# Mutating an antibody against a Winogradskyella sorting domain

The surface this antibody covered was a patch of β-strands with a short loop beside it, where aromatic and aliphatic side chains lay among charged ones. It belonged to a secretion system C-terminal sorting domain-containing protein from Winogradskyella psychrotolerans. The binder was an Fv, the paired variable domains of a heavy and a light chain.

Target sequence: MNIYPNPVSDNLFISKPNSEVLDVVLYDIYGNSVLQQKTIGESVDVSILTEGIYFIEISSENGRRIQKIIKA

Starting design: VH: QVQLVQSGAEVRKPGASVTVSCKTSGYTFTDFNIVWVRQAPGQGLEWMGVIIPEDGETYFAQKFKGRVTLTRDTSTSTVFMELSSLRSDDTAIYYCARGHGRFLFFGKGGQMVFWGQGTLVTVSS VL: DIVMTQSPLSLPVTPGEAASISCRSSQSLLNSDGFSLLDWYLQKPGQSPQLLIYLADIRLTGVPHRFSGSGSGTEFTLKISRVEAEDVGVYYCMQSLDGATFGQGTKVEIK

A model of the two together, with the target as the first chain:
């Protein structure tokens, strides 16, 4: 599973080898949830977020991953 | 505004118990862990334990297992720390702090961004 | 238990000097996602502690940019590029990989 681009301006893309439903949550540096979305591997629109560091959590039946994201 | 407001100072004799409350406001109570830290006079910070307010699960430093109890009341957004079998070396300022969100990282007790004002507990014979 | 060791324990500085505080853990603080679970706190005289940096190098909004954190795994550093009078106090590192453990603290004071 790859999450790109990083840094990101408008859209994050999640590439994965299968077509499963993903629960996506973005957190700010204070740990507040700022975006929540269910998706099947399409893009996540982050254009409304202010510039800074965020953490993206992606979870499904097959696993969970957290990654640092830099919003440009 | 995130706030953590603690109950007032306490005086106890050795062998007694004490309870310190920590009332939170300005955020969704069940979204973040509450951590307890103490500081004896002239000493460093000591991590005591953490409560996960959504389900009430707790984790404690080994030194405090069996003597400390953390509970919460979700209707009042309040956490309670009870320390039993008090000794004179339990004299300290006790702090509550808001830790990280439930699922953000696998660690339970860090990212203490917001702190209470501290509660002095004095244990003297 | 994860042991956290700070050095130095006392750090007198002249205003405008740089300061550097080391923190070493008895085992790696990397979690399964590749983050080092290491916080830096400042306790100013008479105040509650305040978080400056978490995940080794993430500075909170409002913390002056003269503060920077670095390191990974077992060795970490907090740097203050130009110490100001308001920076006096005791600095603590803390691991949160397994429960949590503070270092002993480093007292920074103006000489």
């Amino acid at each position: 599973m790859n999450i790109y681009p990083n840094p990101v301006s408008d859209n994050l893309f999640i590439s994965k080898p299968n077509s499963e439903v993903l629960d996506v949550v973005l957190y700010d540096i204070y740990g507040n949830s700022v975006l929540q979305q269910k998706t099947i591997g399409e893009s996540v629109d982050v254009s409304i977020l202010t510039e800074g560091i965020y953490f993206i959590e992606i979870s499904s039946e097959n696993g969970r991953r957290i990654q640092k994201i830099i919003k440009a | 505004q995130v706030q953590l407001v603690q109950s007032g100072a306490e005086v106890r004799k050795p062998g007694a118990s004490v309870t310190v409350s920590c009332k939170t406001s300005g955020y969704t109570f069940t979204d973040f862990n509450i951590v307890w830290v103490r500081q004896a006079p002239g000493q460093g910070l000591e991590w005591m334990g953490v409560i996960i307010p959504e389900d009430g699960e707790t984790y404690f430093a080994q030194k405090f297992k069996g003597r400390v109890t953390l509970t919460r009341d979700t209707s009042t957004s309040t956490v309670f720390m009870e320390l039993s079998s008090l000794r004179s070396d339990d004299t300290a300022i006790y702090y509550c702090a808001r830790g990280h969100g439930r699922f953000l990282f696998f660690g339970k007790g860090g990212q203490m961004v917001f702190w209470g004002q501290g509660t002095l507990v004095t244990v003297s014979s | 238990d994860i042991v956290m060791t700070q050095s130095p324990l006392s750090l007198p500085v002249t205003p405008g000097e740089a300061a550097s505080i080391s923190c070493r853990s008895s085992q790696s603080l990397l979690n399964s996602d590749g983050f080092s679970l290491l916080d830096w706190y400042l306790q100013k005289p008479g105040q509650s502690p305040q978080l400056l940096i978490y995940l080794a190098d993430i500075r909170l909004t409002g913390v002056p940019h003269r503060f920077s954190g670095s390191g990974s795994g077992t060795e970490f550093t907090l740097k203050i590029s130009r110490v100001e009078a308001e920076d006096v106090g005791v600095y603590y590192c803390m691991q949160s990989l397994d429960g949590a453990t503070f270092g002993q603290g480093t007292k920074v004071e103006i000489k």

Every structure and outcome here came from a computational model, and none was checked by experiment. Each round mutated the working design, meaning the best one so far, and was judged against it. Numbering runs sequentially along each chain, with no antibody scheme applied. Binder residues are marked heavy or light, and unmarked residues are the target's.

## Round 1: heavy F103E

The heavy F103E variant, set against the starting design, was predicted to be a weaker binder. In CDR-H3, the phenylalanine had only grazed the target's Y27, E57 and R64. Glutamate might have paired with R64 or been repelled by E57, but the model could not place the variant confidently, so the cause stayed open.

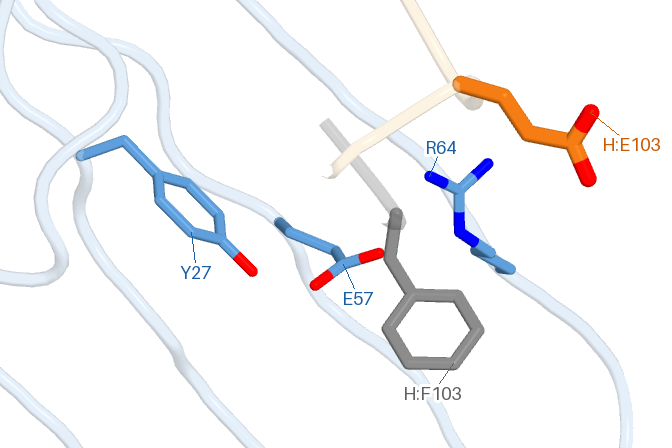
Heavy F103E laid onto the earlier pose near Y27, E57 and R64, with the old side chain gray, the new one orange and target residues blue. These views use one predicted model apiece and draw its polar contacts as dashes; the discussion ignores those that don't recur across predictions.

## Round 2: heavy L104P, heavy F106L and light L55D

With heavy L104P, heavy F106L and light L55D, the predicted hold on the target loosened. Heavy L104 had rested against Y27 and F55, and light L55, in CDR-L2, against F55. Heavy F106 had made no lasting contact. No reliable pose emerged. Proline may have bent CDR-H3, or aspartate may have been unwelcome beside a nonpolar ring, but neither was tested alone.

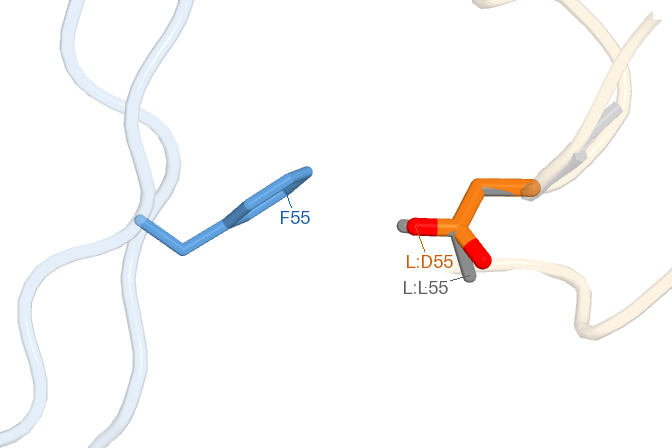
Light L55D laid onto the earlier pose beside the target's F55.

## Round 3: heavy V113A

Heavy V113A was expected to raise affinity, and it joined the working design. Alanine kept the valine's contact with the target's Y30, and the neighboring heavy F114 now met Y30 too. Trimming this CDR-H3 side chain probably made room for the two rings to come together.

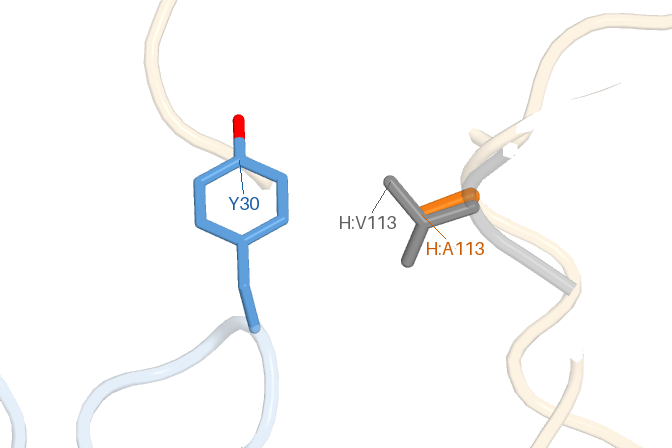
Heavy V113A beside the target's Y30.

## Round 4: light F35Y

The light F35Y variant came out as a much weaker binder than the working design in the model. This CDR-L1 phenylalanine had lain against F55, I66 and Q67. Tyrosine adds only a hydroxyl, which may have been crowded or buried without a partner, though the pose was too uncertain to tell.

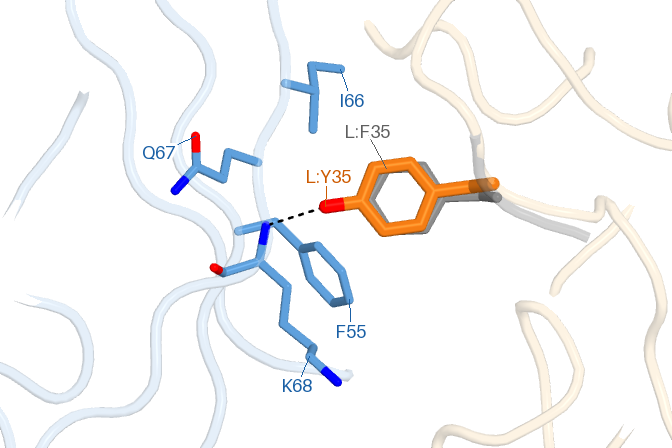
Light F35Y with the target's F55, I66, Q67 and K68.

## Round 5: light Y54W

With light Y54W, the modelled hold was essentially unchanged, so the working design stayed. Tryptophan at this framework position still covered I29 and F55 but lacked the tyrosine's hydrogen bond to the I29 backbone. Heavy Q111 bonded to that backbone instead, perhaps compensating. Light F35 also reached K68, while heavy F32 left G31 and light T61 left Y30.

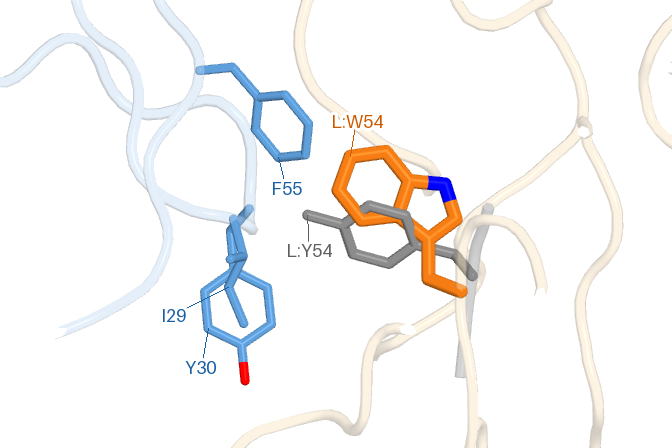
Light Y54W with the target's I29, Y30 and F55.

## Round 6: heavy R102N, heavy F103S and light F35N

Together, heavy R102N, heavy F103S and light F35N were expected to lower affinity sharply. Heavy R102 had brushed Y27, heavy F103 had leaned on it, and light F35 had covered F55, I66 and Q67. Trading both rings for small polar groups plausibly removed too much nonpolar surface, although the variant had no dependable pose to inspect.

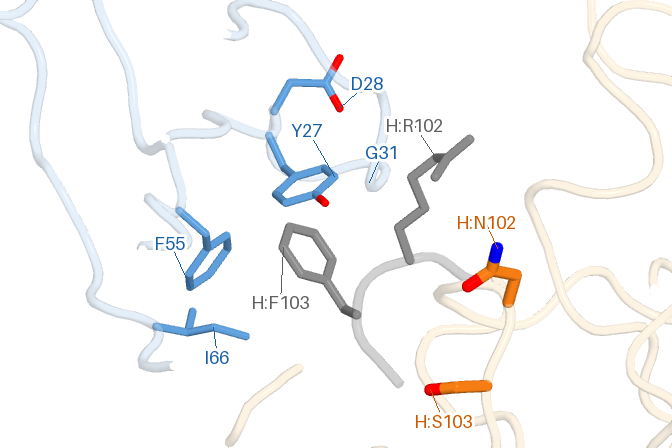
Heavy F103S and R102N laid onto the earlier pose near the target's Y27, D28, G31, F55 and I66.

## Round 7: heavy R102W, light D33L and light L60V

The variant with heavy R102W, light D33L and light L60V was predicted to bind far more weakly. Heavy R102 had only skimmed Y27, as light D33 in CDR-L1 had R65 and I66, while light L60 in CDR-L2 had sat against Y30. Tryptophan may have been too bulky or valine too short, but with the pose uncertain, no single mutation could be blamed.

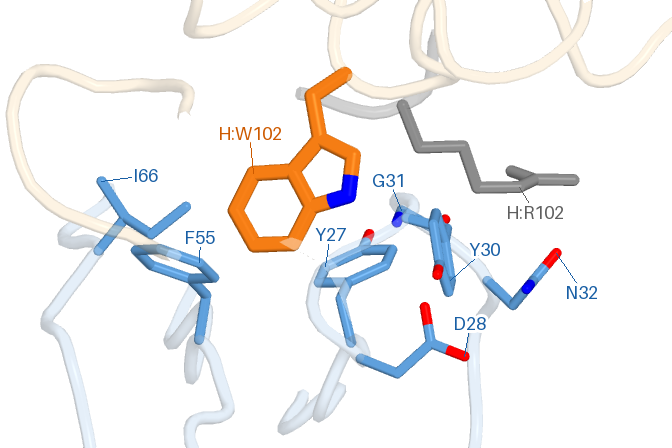
Heavy R102W with the target's Y27, D28, Y30, G31, N32, F55 and I66.

## Round 8: light F35L

With light F35L, the computed hold loosened. Where phenylalanine had spanned F55, I66 and Q67, leucine just grazed I66, and light T61 also lost Y30. Being nonpolar was apparently not enough here without the ring's reach and flat face.

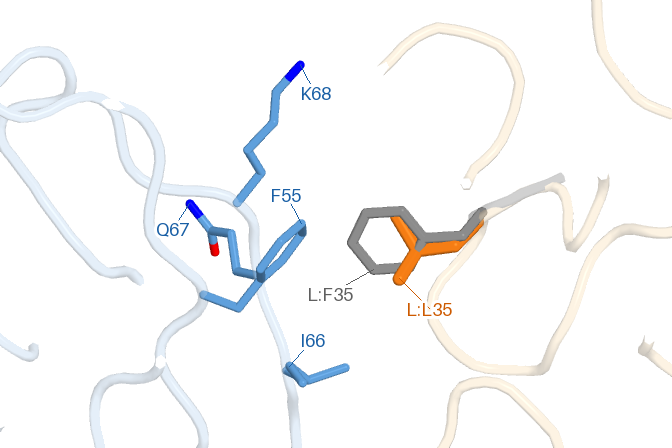
Light F35L with the target's F55, I66, Q67 and K68.

## Round 9: heavy F114L

Heavy F114L was expected to lower affinity. Leucine could not maintain the phenylalanine's contact with Y30, and light T61 came away from that tyrosine as well. This supported the idea that the aromatic contact gained in round 3 mattered.

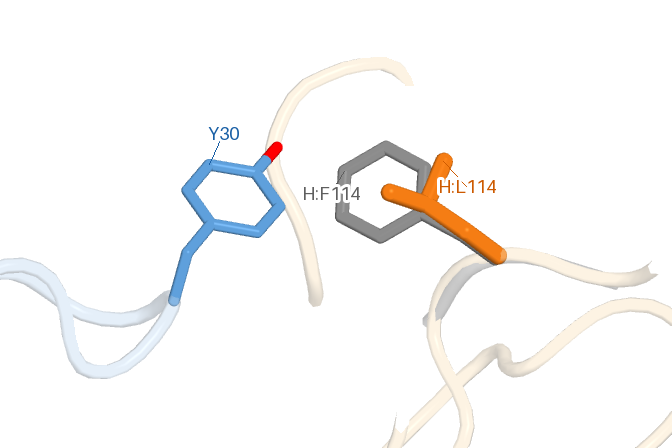
Heavy F114L beside the target's Y30.

## Round 10: light F35W

The light F35W variant was a weaker predicted binder than the working design. Tryptophan kept F55 and Q67 and reached K68, but gave up I66. A new salt bridge from light D33 to R64 did not make up the difference. The larger ring probably fitted this spot less closely than phenylalanine.

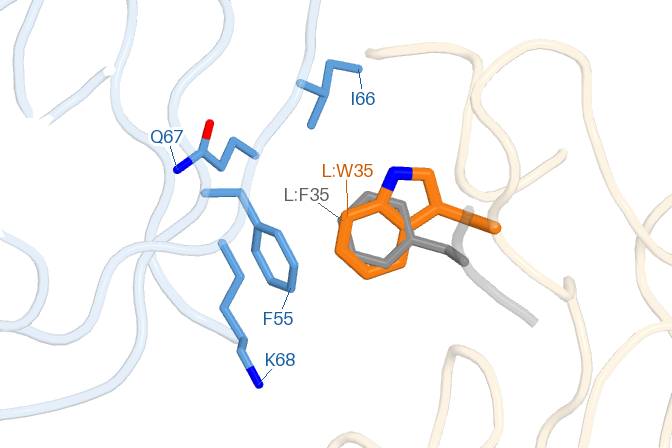
Light F35W with the target's F55, I66, Q67 and K68.

## Round 11: heavy F32W, heavy F103P and light Y54N

With heavy F32W, heavy F103P and light Y54N, the predicted hold stayed about the same, and none was kept. In CDR-H1, tryptophan extended the old G31 contact to Y30 and N32. Proline still met Y27, but asparagine lost the tyrosine's contacts with I29 and F55.

Elsewhere, heavy Q111 bonded to the I29 backbone and touched Y30, light D33 paired with R64, and heavy F106 left I66. Gains and losses may have cancelled.

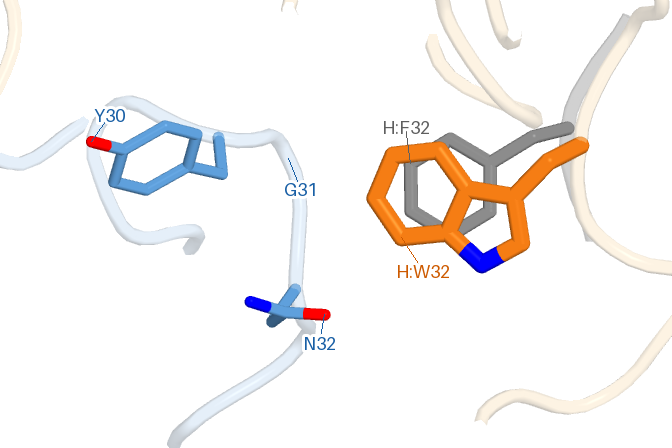
Heavy F32W with the target's Y30, G31 and N32.

## Round 12: light I58P

Light I58P was expected to reduce affinity greatly. Proline touched I53 just as isoleucine had, heavy Q111 gained a hydrogen bond to the I29 backbone, and light T61 lost Y30. These contacts did not explain so large a drop. Proline's rigid backbone may have strained CDR-L2.

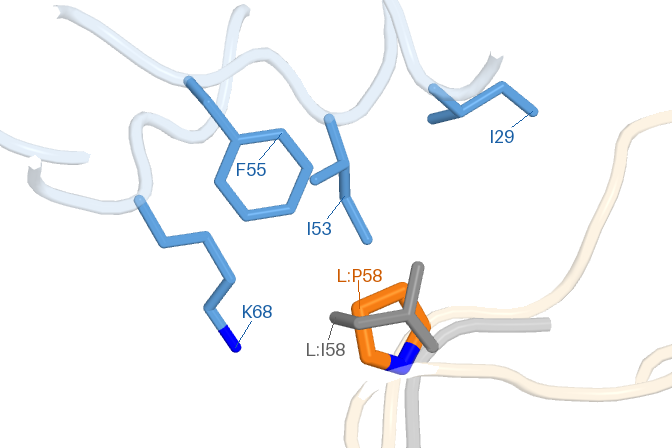
Light I58P with the target's I29, I53, F55 and K68.

## Round 13: heavy R102L, light F35L and light Y54L

The variant carrying heavy R102L, light F35L and light Y54L was a stronger predicted binder and became the working design. Where arginine had skimmed Y27, heavy L102 settled against Y27, F55 and I66, a nonpolar cluster well suited to leucine. Light L54 kept I29 but lost F55 and the backbone hydrogen bond. Heavy H100 took up both and packed against I29 too.

Light L35 again only grazed I66, and light T61 left Y30. Since light F35L had hurt on its own, the gain probably came from one or both of the other mutations.

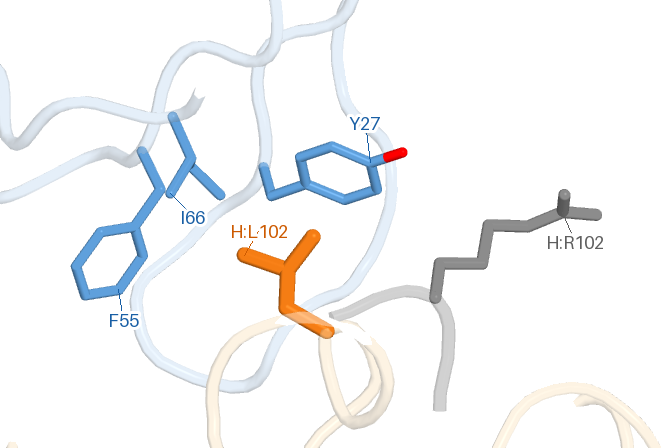
Heavy R102L with the target's Y27, F55 and I66.

## Round 14: light L35F

With light L35F, the modelled hold tightened, and the mutation was carried forward. In place of leucine's glancing touch on I66, the restored ring covered F55, I66, Q67 and K68. Light D33 gained a hydrogen bond to the I66 backbone, though heavy H100 stopped packing against I29. The previous round had evidently advanced despite light L35.

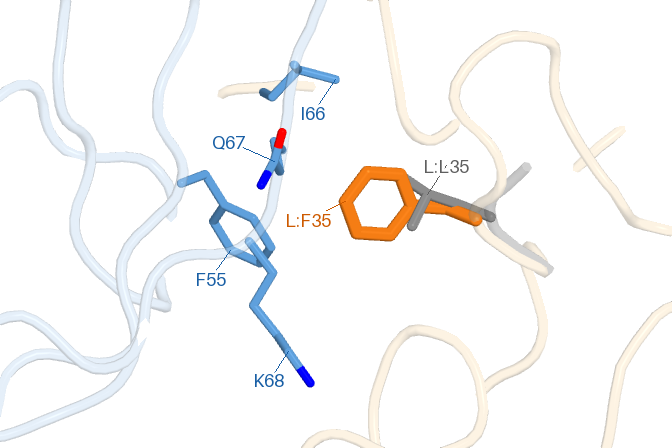
Light L35F with the target's F55, I66, Q67 and K68.

## Round 15: light D33W

Light D33W was expected to leave affinity roughly intact, and it was not adopted. Tryptophan stayed against I66 without the aspartate's backbone hydrogen bond, and light F35 lost K68. The position seemed to tolerate bulk without profiting from it.

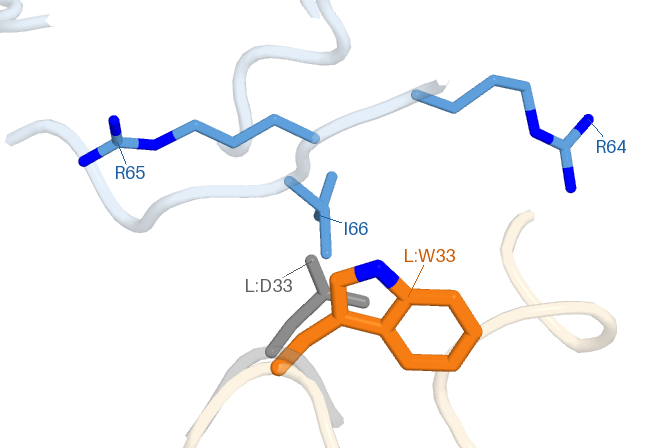
Light D33W with the target's R64, R65 and I66.

## Round 16: light D33N

The light D33N variant was predicted to be an equivalent binder, so aspartate stayed. Asparagine also touched I66 and also lacked the hydrogen bond. Taken with the tryptophan result, this suggested that neither the bond nor the negative charge contributed much.

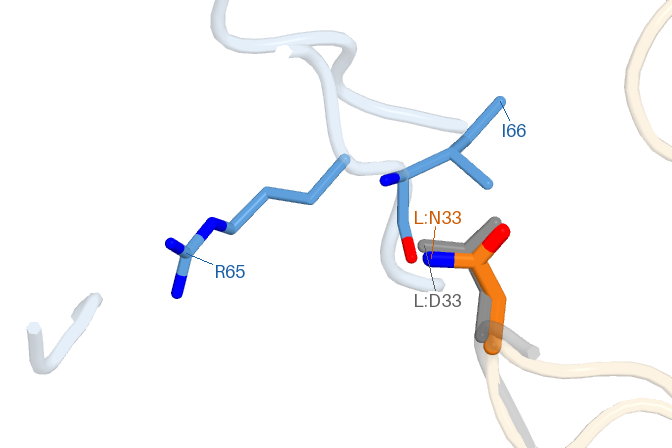
Light D33N with the target's R65 and I66.

## Round 17: heavy L102I, light L55M and light D57N

With heavy L102I, light L55M and light D57N, the predicted hold loosened. Isoleucine lost the leucine's contacts with Y27, F55 and I66, and methionine slipped off F55. Light N57, in CDR-L2, brushed K68 as aspartate had.

Heavy H100 also lost F55 and its bond to the G31 backbone, and heavy F105 left E57. Isoleucine's branch next to the backbone may have displaced CDR-H3, but the mutations were not tried separately.

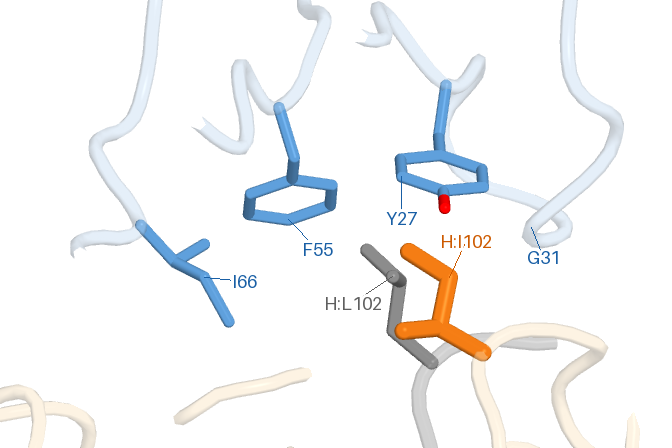
Heavy L102I with the target's Y27, G31, F55 and I66.

## The final design

The best design was the one from round 14, carrying heavy R102L, heavy V113A and light Y54L. It was predicted to bind far better than the start, and its interface was modelled with confidence.

Final design: VH: QVQLVQSGAEVRKPGASVTVSCKTSGYTFTDFNIVWVRQAPGQGLEWMGVIIPEDGETYFAQKFKGRVTLTRDTSTSTVFMELSSLRSDDTAIYYCARGHGLFLFFGKGGQMAFWGQGTLVTVSS VL: DIVMTQSPLSLPVTPGEAASISCRSSQSLLNSDGFSLLDWYLQKPGQSPQLLILLADIRLTGVPHRFSGSGSGTEFTLKISRVEAEDVGVYYCMQSLDGATFGQGTKVEIK

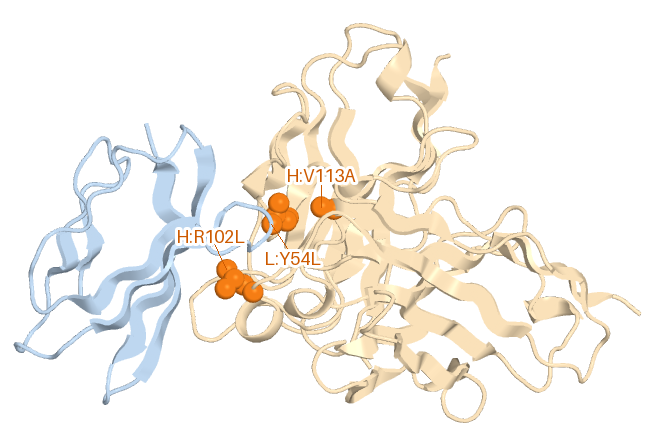
The final complex, with the target pale blue, the binder pale orange and the side chains that differ from the start as orange spheres.

## What this target wants from a binder

The predictions favored close nonpolar packing around the target's F55 and I66. Phenylalanine at light 35 did better than leucine, tyrosine or tryptophan. Leucine at heavy 102 bridged this patch to Y27, though its benefit was never separated from that of light Y54L. Heavy F105, heavy F106, light L55 and light I58 filled out the contact with the strands.

At the target's loop, the model favored an aromatic ring at heavy 114 against Y30, with a small residue at heavy 113. Heavy H100 and G101 hydrogen-bonded to the backbone from I29 to G31, while heavy F32, light L54 and light L60 packed around the loop. Light 33 accepted quite different side chains, and light 54 did not appear to need its tyrosine.

The predictions argued against proline at light 58, glutamate at heavy 103 and shrinking either light F35 or heavy F114. Variants with a new salt bridge to R64 showed no net gain, so nonpolar side chains of the right shape looked like the better bet on this surface.